Substitutions in a nanobody against an Oscillatoriales nuclease

The target was a nuclease from Oscillatoriales: MNLTNLEIFEQLHEAVKGLLWMSESDYTFEALIWEFGEKISLDNEVVLKITKHSLDTPVKVIEFDSFFQWAITPKNWHNSEDADTVNRYQELVRIMKQYLSDLKVYKVGEIEIDVYIIGKTDVGDYAGLATVSIET

The starting nanobody, numbered sequentially along its chain, was: EVQLVESGGGVVQPGGSLRLSCAASGFSIIYNSMSWVRQAPGKGPEWVSSINYDGSKTLYADSVKGRFTISRDNSKNTLYLQMNSLRPEDTALYYCAKEPVGRRGYDYSSQGTLVTVSS

Backbone model:
């Protein structure tokens, strides 16, 4: 089923409410839509411009599945709260794959990394999530 | 081209009211939190109010609580600030801003509309 950009945004917004990306510090997710008004291929320079980073800021591109692998994997030492969190990540991944194609993760900066998880909508715009990862 | 264009400023007596409008073009405001900011003569920018994407949460600076109301009409791609019980200290250049996704400052802001509160 094809959703409008607003419907995708609302699905993502609800899916991440209260969910944290857990790195050396925990951060919330924010849903986003990037509408360019024309057909455009997303690359590092476009990401830096739309997110208001300087063009010499380091960017690493990570495969979507690789980025979420730890978060969606149950462990035998997980308590019920941990298991609920894994379930929420699994549902988030399912939603993103259902509505978005060409999913990629752009890690912008160093140490305090701005993370953009972005896929292409059926109409050629982009949607996804922003969060922060602290990695020393 | 991304633009925010505000209107509704002017000269008003103390105790009066004004309604500011901020129309966006080149992007849709529905995916974003929006803010009003003001700058009085000789002072730095002062945050006034913010509203989340669907209008379900609004925030106000203590100096304007109870007198100002922020609202949005997403179908018209427009942000509003209703200003009641205006005081001379509300005199400032008022502008609207799109809040960023993430930790950055404001992505886009308007040029501003002057509000003067004087006898």
């Amino acid at each position: 089923m094809n959703l409008t950009n607003l419907e995708i945004f609302e699905q993502l917004h609800e899916a991440v409410k209260g969910l944290l990306w857990m790195s050396e510090s925990d951060y919330t997710f924010e849903a986003l839509i990037w509408e360019f008004g024309e057909k455009i291929s997303l690359d590092n320079e476009v990401v830096l411009k739309i997110t208001k980073h300087s063009l010499d800021t380091p960017v690493k591109v990570i495969e979507f599945d690789s980025f979420f692998q730890w978060a969606i994997t149950p462990k035998n030492w997980h308590n019920s709260e941990d298991a609920d969190t894994v379930n929420r990540y699994q549902e988030l991944v399912r939603i993103m794959k259902q509505y978005l194609s060409d999913l990629k993760v752009y890690k912008v900066g160093e140490i305090e990394i701005d993370v953009y998880i972005i896929g292409k909508t059926d109409v050629g715009d982009y949607a996804g999530l922003a969060t922060v990862s602290i990695e020393t | 081209e991304v633009q925010l264009v505000e209107s509704g400023g002017g000269v008003v007596q103390p105790g009066g009211s004004l309604r500011l409008s901020c129309a966006a073009s080149g992007f849709s405001i529905i995916y974003n939190s929006m803010s009003w900011v003001r700058q009085a003569p000789g002072k730095g920018p002062e945050w006034v109010s913010s509203i989340n994407y669907d209008g379900s949460k609004t925030l106000y600076a203590d100096s304007v609580k109870g007198r100002f109301t922020i609202s949005r009409d997403n179908s018209k791609n427009t942000l509003y600030l209703q200003m009641n019980s205006l005081r001379p200290e509300d005199t400032a250049l008022y502008y609207c801003a799109k809040e960023p996704v993430g930790r950055r400052g404001y992505d886009y802001s308007s040029q501003g509309t002057l509000v003067t509160v004087s006898s």

Nothing was measured; all structures and outcomes here are computed predictions.

The first step changed Ile30 to Phe and Tyr31 to Asp in the binder's CDR1. Ile30 had touched target Leu6, while Tyr31 lay against Asn5, Leu6, Phe9, Ile33 and Glu35, hydrogen-bonding to the last. With both applied, predicted binding went down, and the starting design remained the reference. The variant could not be placed reliably, and neither substitution could be blamed alone.

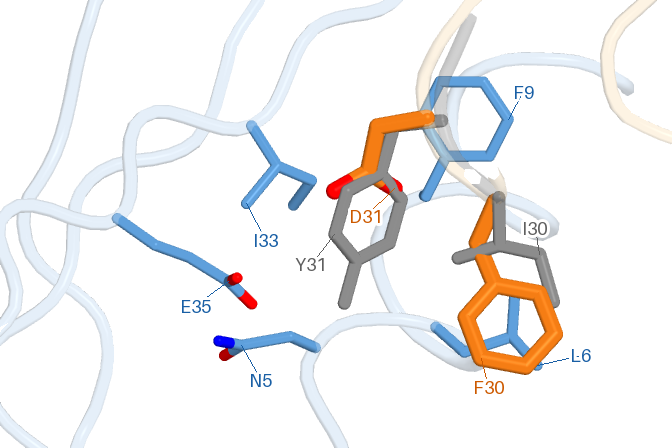
Ile30 to Phe and Tyr31 to Asp are overlaid on the earlier pose, with old side chains gray, new ones orange, and target Asn5, Leu6, Phe9, Ile33 and Glu35 blue. Here and below, any dashes link polar atoms that lie close in one sampled model; the text follows the consensus of the predictions, so the two can differ.

Step two changed Ser28 to Arg in CDR1, where serine had only grazed target Glu35. The result was a predicted gain, and the variant became the reference. Arg28 formed a salt bridge with Glu35, and binder Asp107 gained one with target Lys52. A long, positive side chain probably suited an acid that serine could hardly reach.

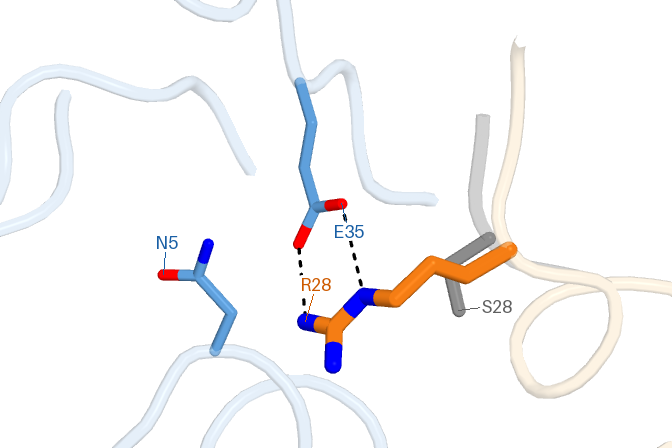
Ser28 to Arg is shown with target Asn5 and Glu35.

Step three changed Pro100 to Arg in CDR3, where proline had brushed target Glu30. Modelled affinity improved, and Arg100 was kept. It too scarcely met Glu30, while binder Arg104 left target His53 and the new Asp107 salt bridge disappeared. These contacts did not explain the gain.

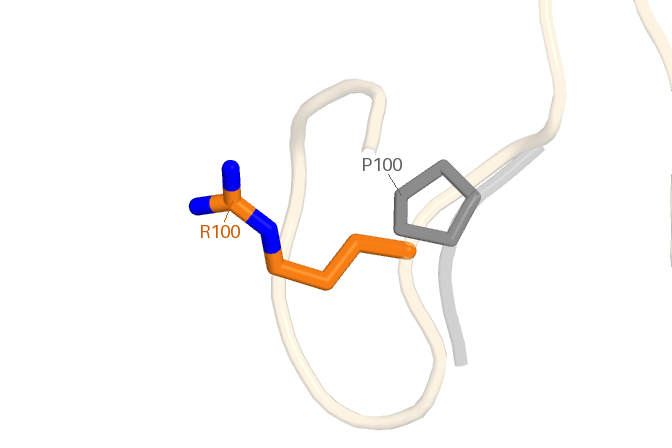
Pro100 to Arg is shown with no target residue near enough to draw.

Step four changed Val101 to Arg, at a CDR3 position resting on the target's strand residues Glu30 and Leu32. This greatly destabilized the predicted complex and was dropped. No reliable pose emerged; arginine's bulky end may have been hard to accommodate against the strand.

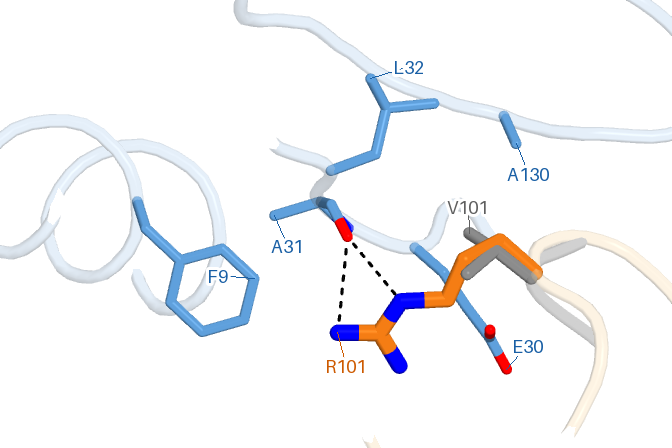
Val101 to Arg is shown with target Phe9, Glu30, Ala31, Leu32 and Ala130.

Step five changed Tyr31 to Asn, replacing the ring that spanned the target's first helix, Ile33 and Glu35. Predicted binding fell sharply, so tyrosine stayed. The variant had no dependable pose, and a short polar side chain probably could not cover this largely hydrophobic patch.

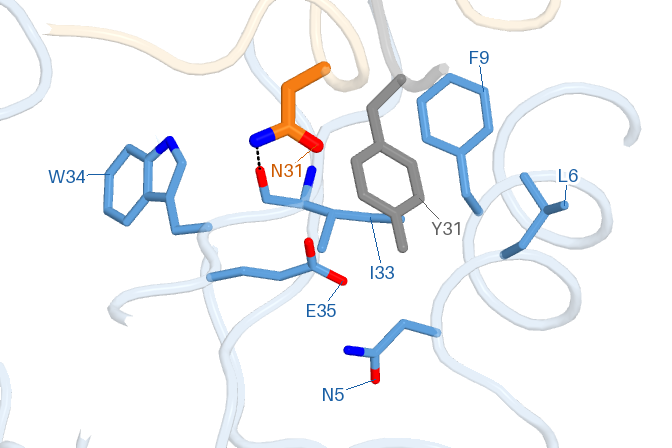
Tyr31 to Asn is shown with target Asn5, Leu6, Phe9, Ile33 and Glu35.

Step six combined Val101 to Pro with Gly102 to Val. Val101 had touched target Glu30 and Leu32, and Gly102 had offered only a backbone hydrogen bond to Glu30. Computed binding showed a gain over the reference, and both were carried forward. Pro101 lay against Glu30 and Ala130. Val102 kept the hydrogen bond and added packing against target Tyr27, Glu30, Ala130, Thr131 and Val132. Filling that space plausibly helped, though this step did not separate the two substitutions.

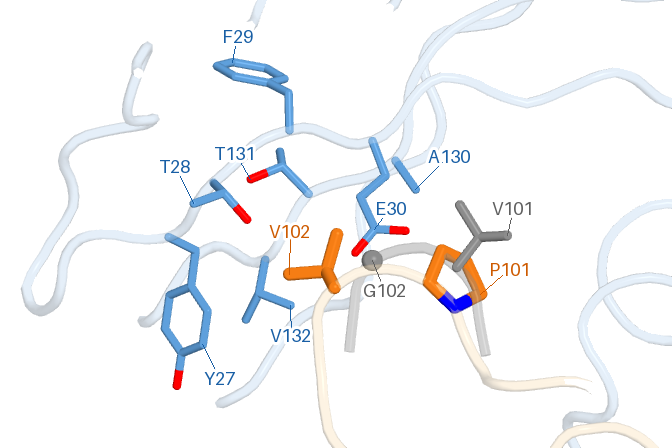
Val101 to Pro and Gly102 to Val are shown with target Tyr27 to Glu30 and Ala130 to Val132.

Step seven changed Arg28 to Tyr and Tyr31 to Phe. Both old residues had engaged target Glu35, by salt bridge and hydrogen bond respectively. Predicted affinity was compromised, and neither change was kept. Tyr28 merely rested on Glu35, while Phe31 held the contacts with the helix and Ile33 but lost Glu35. Giving up the polar interactions was the likely cost, with each one's share unknown.

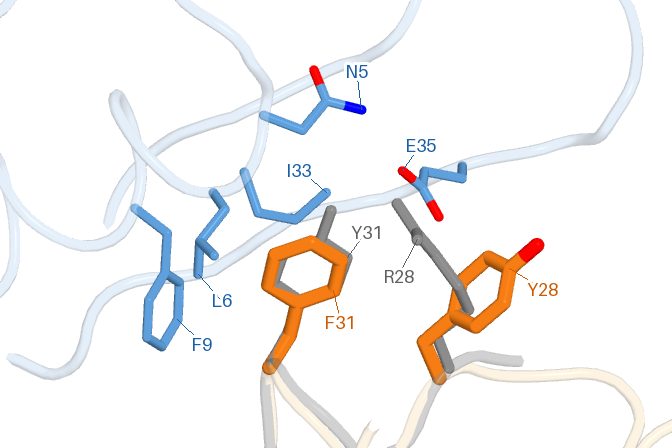
Arg28 to Tyr and Tyr31 to Phe are shown with target Asn5, Leu6, Phe9, Ile33 and Glu35.

Step eight changed Val102 to Gly and Asp107 to Thr in CDR3. Valine had filled the site around target Tyr27 and Val132, and aspartate had leaned on target Lys52. The pair destabilized the modelled complex, and the reference stood. Gly102 kept only its backbone bond, Thr107 hardly reached target Thr51 and Lys52, and binder Pro101 lost Glu30. The lost packing apparently outweighed a new hydrogen bond from binder Arg100 to the Thr51 backbone.

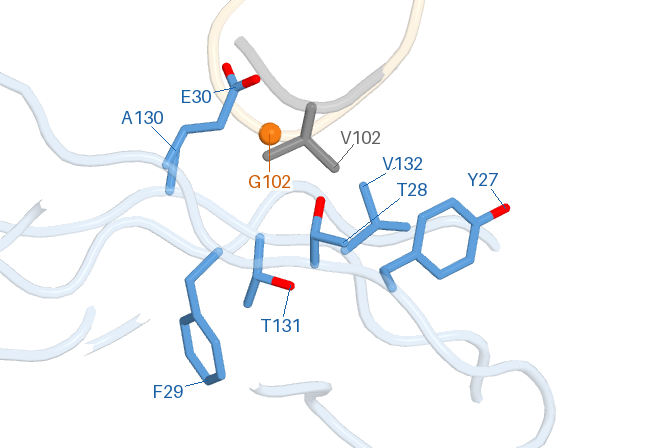
Val102 to Gly is shown with target Tyr27 to Glu30 and Ala130 to Val132.

Step nine changed Tyr53 to Trp and Val102 to Phe. Tyr53, in CDR2, had lain on the target's helical Phe9, Glu10 and His13, and Val102 in the site by Tyr27. With both applied, predicted binding dropped steeply, and both were discarded. Trp53 retained the helix contacts and hydrogen-bonded to His13, while Phe102 traded target Tyr27 for Thr28. Binder Pro101 lost Glu30, and Arg103 lost its bonds to target Glu112, although Arg104 picked up Glu112 and Asp114 and Arg100 bonded to Thr51. Added bulk may have displaced CDR3, but neither substitution was tested alone.

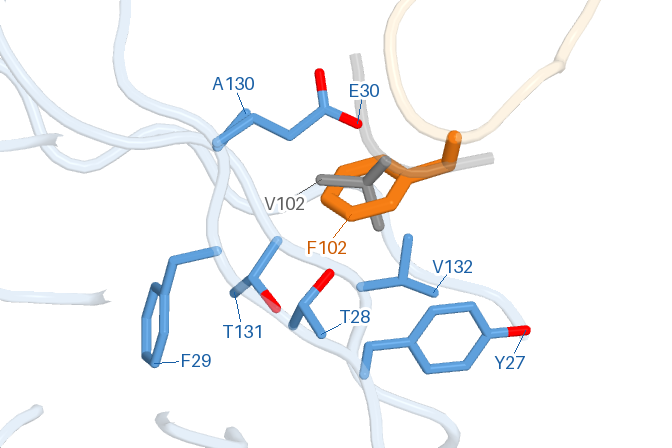
Val102 to Phe is shown with target Tyr27 to Glu30 and Ala130 to Val132.

Step ten changed Tyr31 to Met, again replacing the ring between the target's helix and Glu35. The result was a predicted loss relative to the reference, which was retained. Methionine still touched target Asn5, Leu6, Phe9 and Ile33 but not Glu35, suggesting that hydrophobic packing did only part of tyrosine's job.

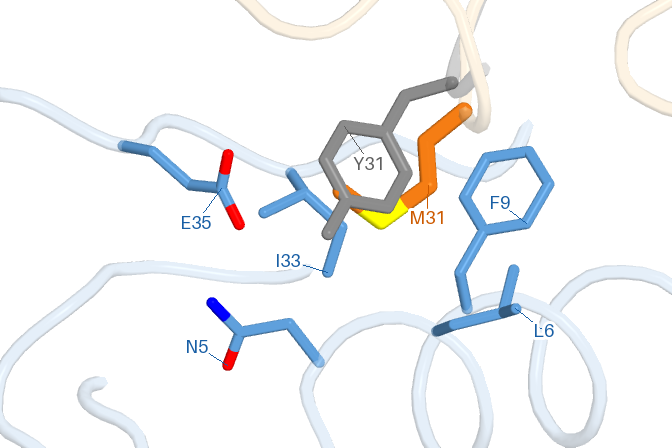
Tyr31 to Met is shown with target Asn5, Leu6, Phe9, Ile33 and Glu35.

Step eleven changed Val102 to Gly alone, removing the side chain that met target Tyr27, Glu30 and Ala130 to Val132. Computed affinity was reduced, so valine stayed. The backbone bond to Glu30 survived, but the side-chain packing vanished and binder Pro101 again lost Glu30. This isolated a contribution from valine, which probably both filled the site and steadied the loop.

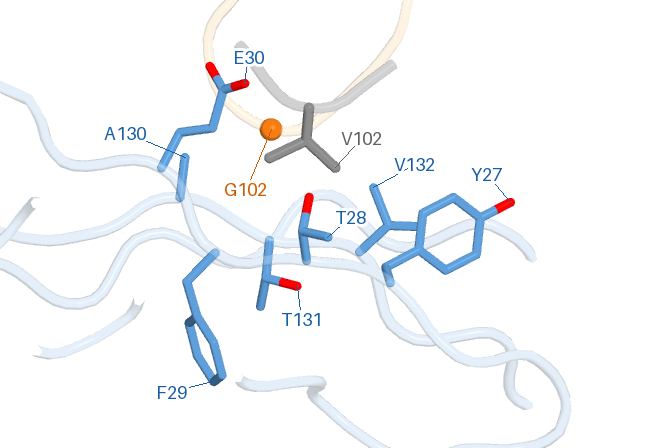
The single substitution Val102 to Gly is shown with target Tyr27 to Glu30 and Ala130 to Val132.

Step twelve changed Ile30 to Met, at the CDR1 contact with target Leu6. This left the predicted complex about as stable as before, and isoleucine was retained. Methionine touched the same leucine, so either hydrophobic side chain seemed adequate.

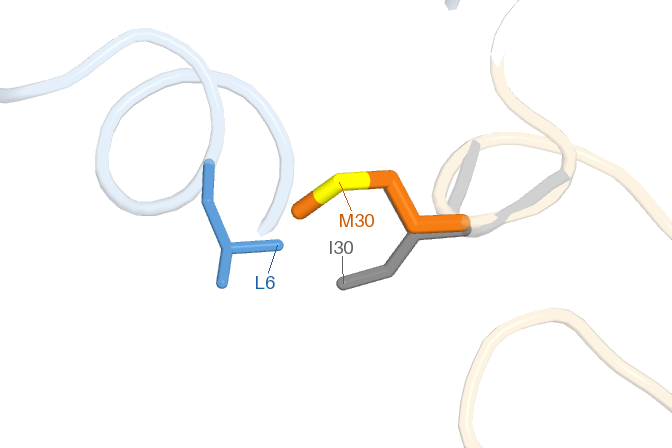
Ile30 to Met is shown with target Leu6.

Step thirteen changed Tyr53 to Gln and Arg103 to Ile. Tyr53 had covered target Phe9, Glu10 and His13. Arg103, in CDR3, had formed salt bridges with target Glu112 and Asp114, bonded to the Glu112 backbone and touched Val132. Predicted binding went far down, and the pair was rejected. Gln53 reached only Phe9, Ile103 just grazed target Glu30, and binder Tyr31 lost Asn5. Binder Arg104 took over both acids and Val132 without rescuing the design. Reduced helix coverage, the missing arginine or both could have been responsible.

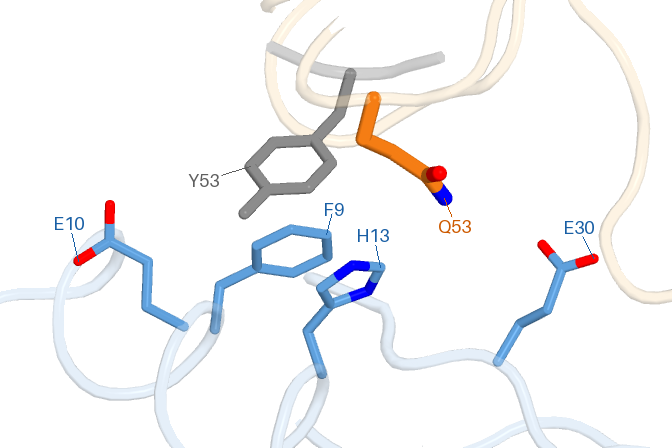
Tyr53 to Gln is shown with target Phe9, Glu10, His13 and Glu30.

Step fourteen changed Tyr53 to Asp alone, over those same three helix residues. The result was a large computed loss, and the reference held. Like glutamine, aspartate touched only target Phe9. It probably lacked the surface to span the helix, and its charge may have been unwelcome near Glu10.

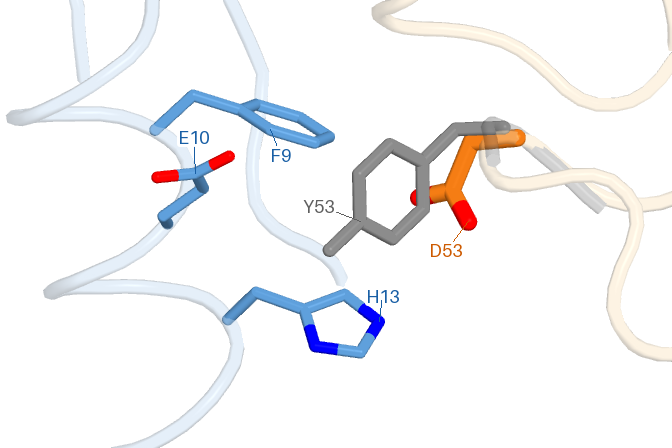
Tyr53 to Asp is shown with target Phe9, Glu10 and His13.

Step fifteen changed Tyr108 to Leu at the end of CDR3, where the ring had rested on target Lys52. Predicted affinity was essentially conserved, and the reference kept tyrosine. Leucine made no lasting target contact, which suggested that this loop contact contributed little.

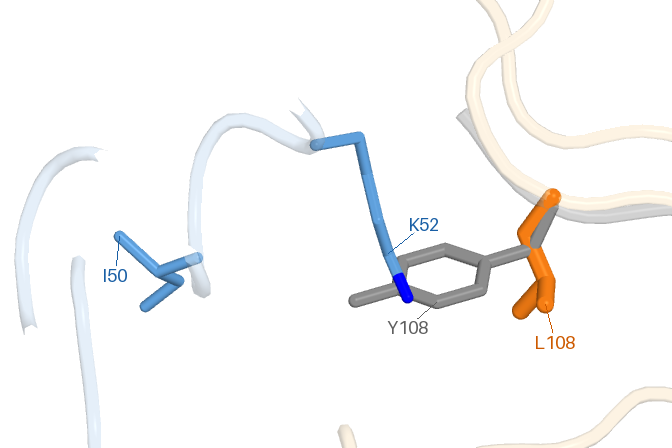
Tyr108 to Leu is shown with target Ile50 and Lys52.

Step sixteen changed Pro101 to Lys, where proline had touched target Glu30 and Ala130. This stabilized the modelled complex and was kept. Lys101 lay along target Glu30 and Leu32 and hydrogen-bonded to the Ala31 backbone, so its slender chain and terminal amine probably supplied both packing and a polar anchor. Arginine, also positive, had fared far worse here, but beside Gly102, so either shape or loop context could explain the difference.

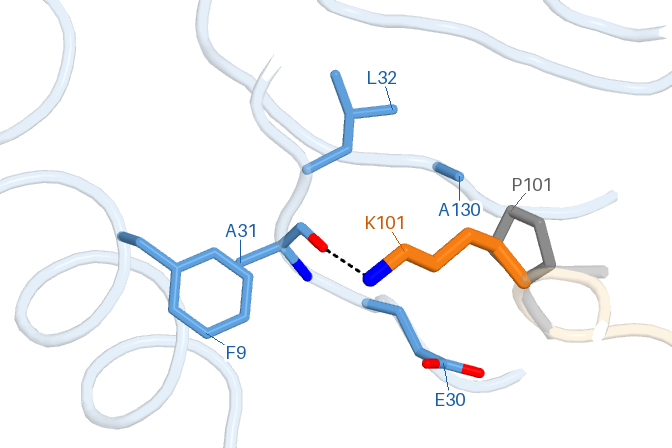
Pro101 to Lys is shown with target Phe9, Glu30, Ala31, Leu32 and Ala130.

The best design carried Ser28 to Arg, Pro100 to Arg, Val101 to Lys and Gly102 to Val. It had a confidently modelled interface and was predicted to bind far better than the start: EVQLVESGGGVVQPGGSLRLSCAASGFRIIYNSMSWVRQAPGKGPEWVSSINYDGSKTLYADSVKGRFTISRDNSKNTLYLQMNSLRPEDTALYYCAKERKVRRGYDYSSQGTLVTVSS

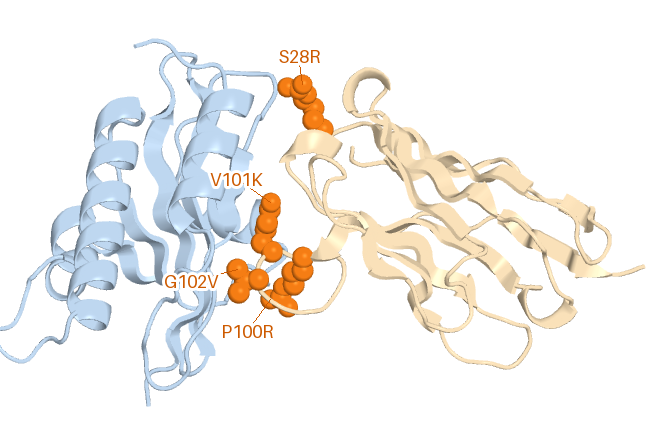
The final complex is shown with the target pale blue, the binder pale orange and side chains that differ from the start as orange spheres.

Overall, the predictions favored a binder that covered the target's first helix with tyrosines and met its acids with positive side chains. Binder Tyr31 supplied both a ring for packing and a hydrogen bond to target Glu35, and Tyr53 spanned target Phe9, Glu10 and His13. Binder Arg28 also paired with Glu35. In the final model, Arg100 bridged to target Asp114 and Arg103 to Glu112 and Asp114, although Arg103 was never changed alone. Against the target's strands, the preferred pair was lysine at binder position 101 and a compact, hydrophobic valine at 102. Position 30 tolerated methionine and 108 tolerated leucine. The predictions argued against short polar residues at 31 or 53, giving up the bonds to Glu35, glycine at 102, arginine at 101 beside that glycine, and larger rings at 53 and 102 together.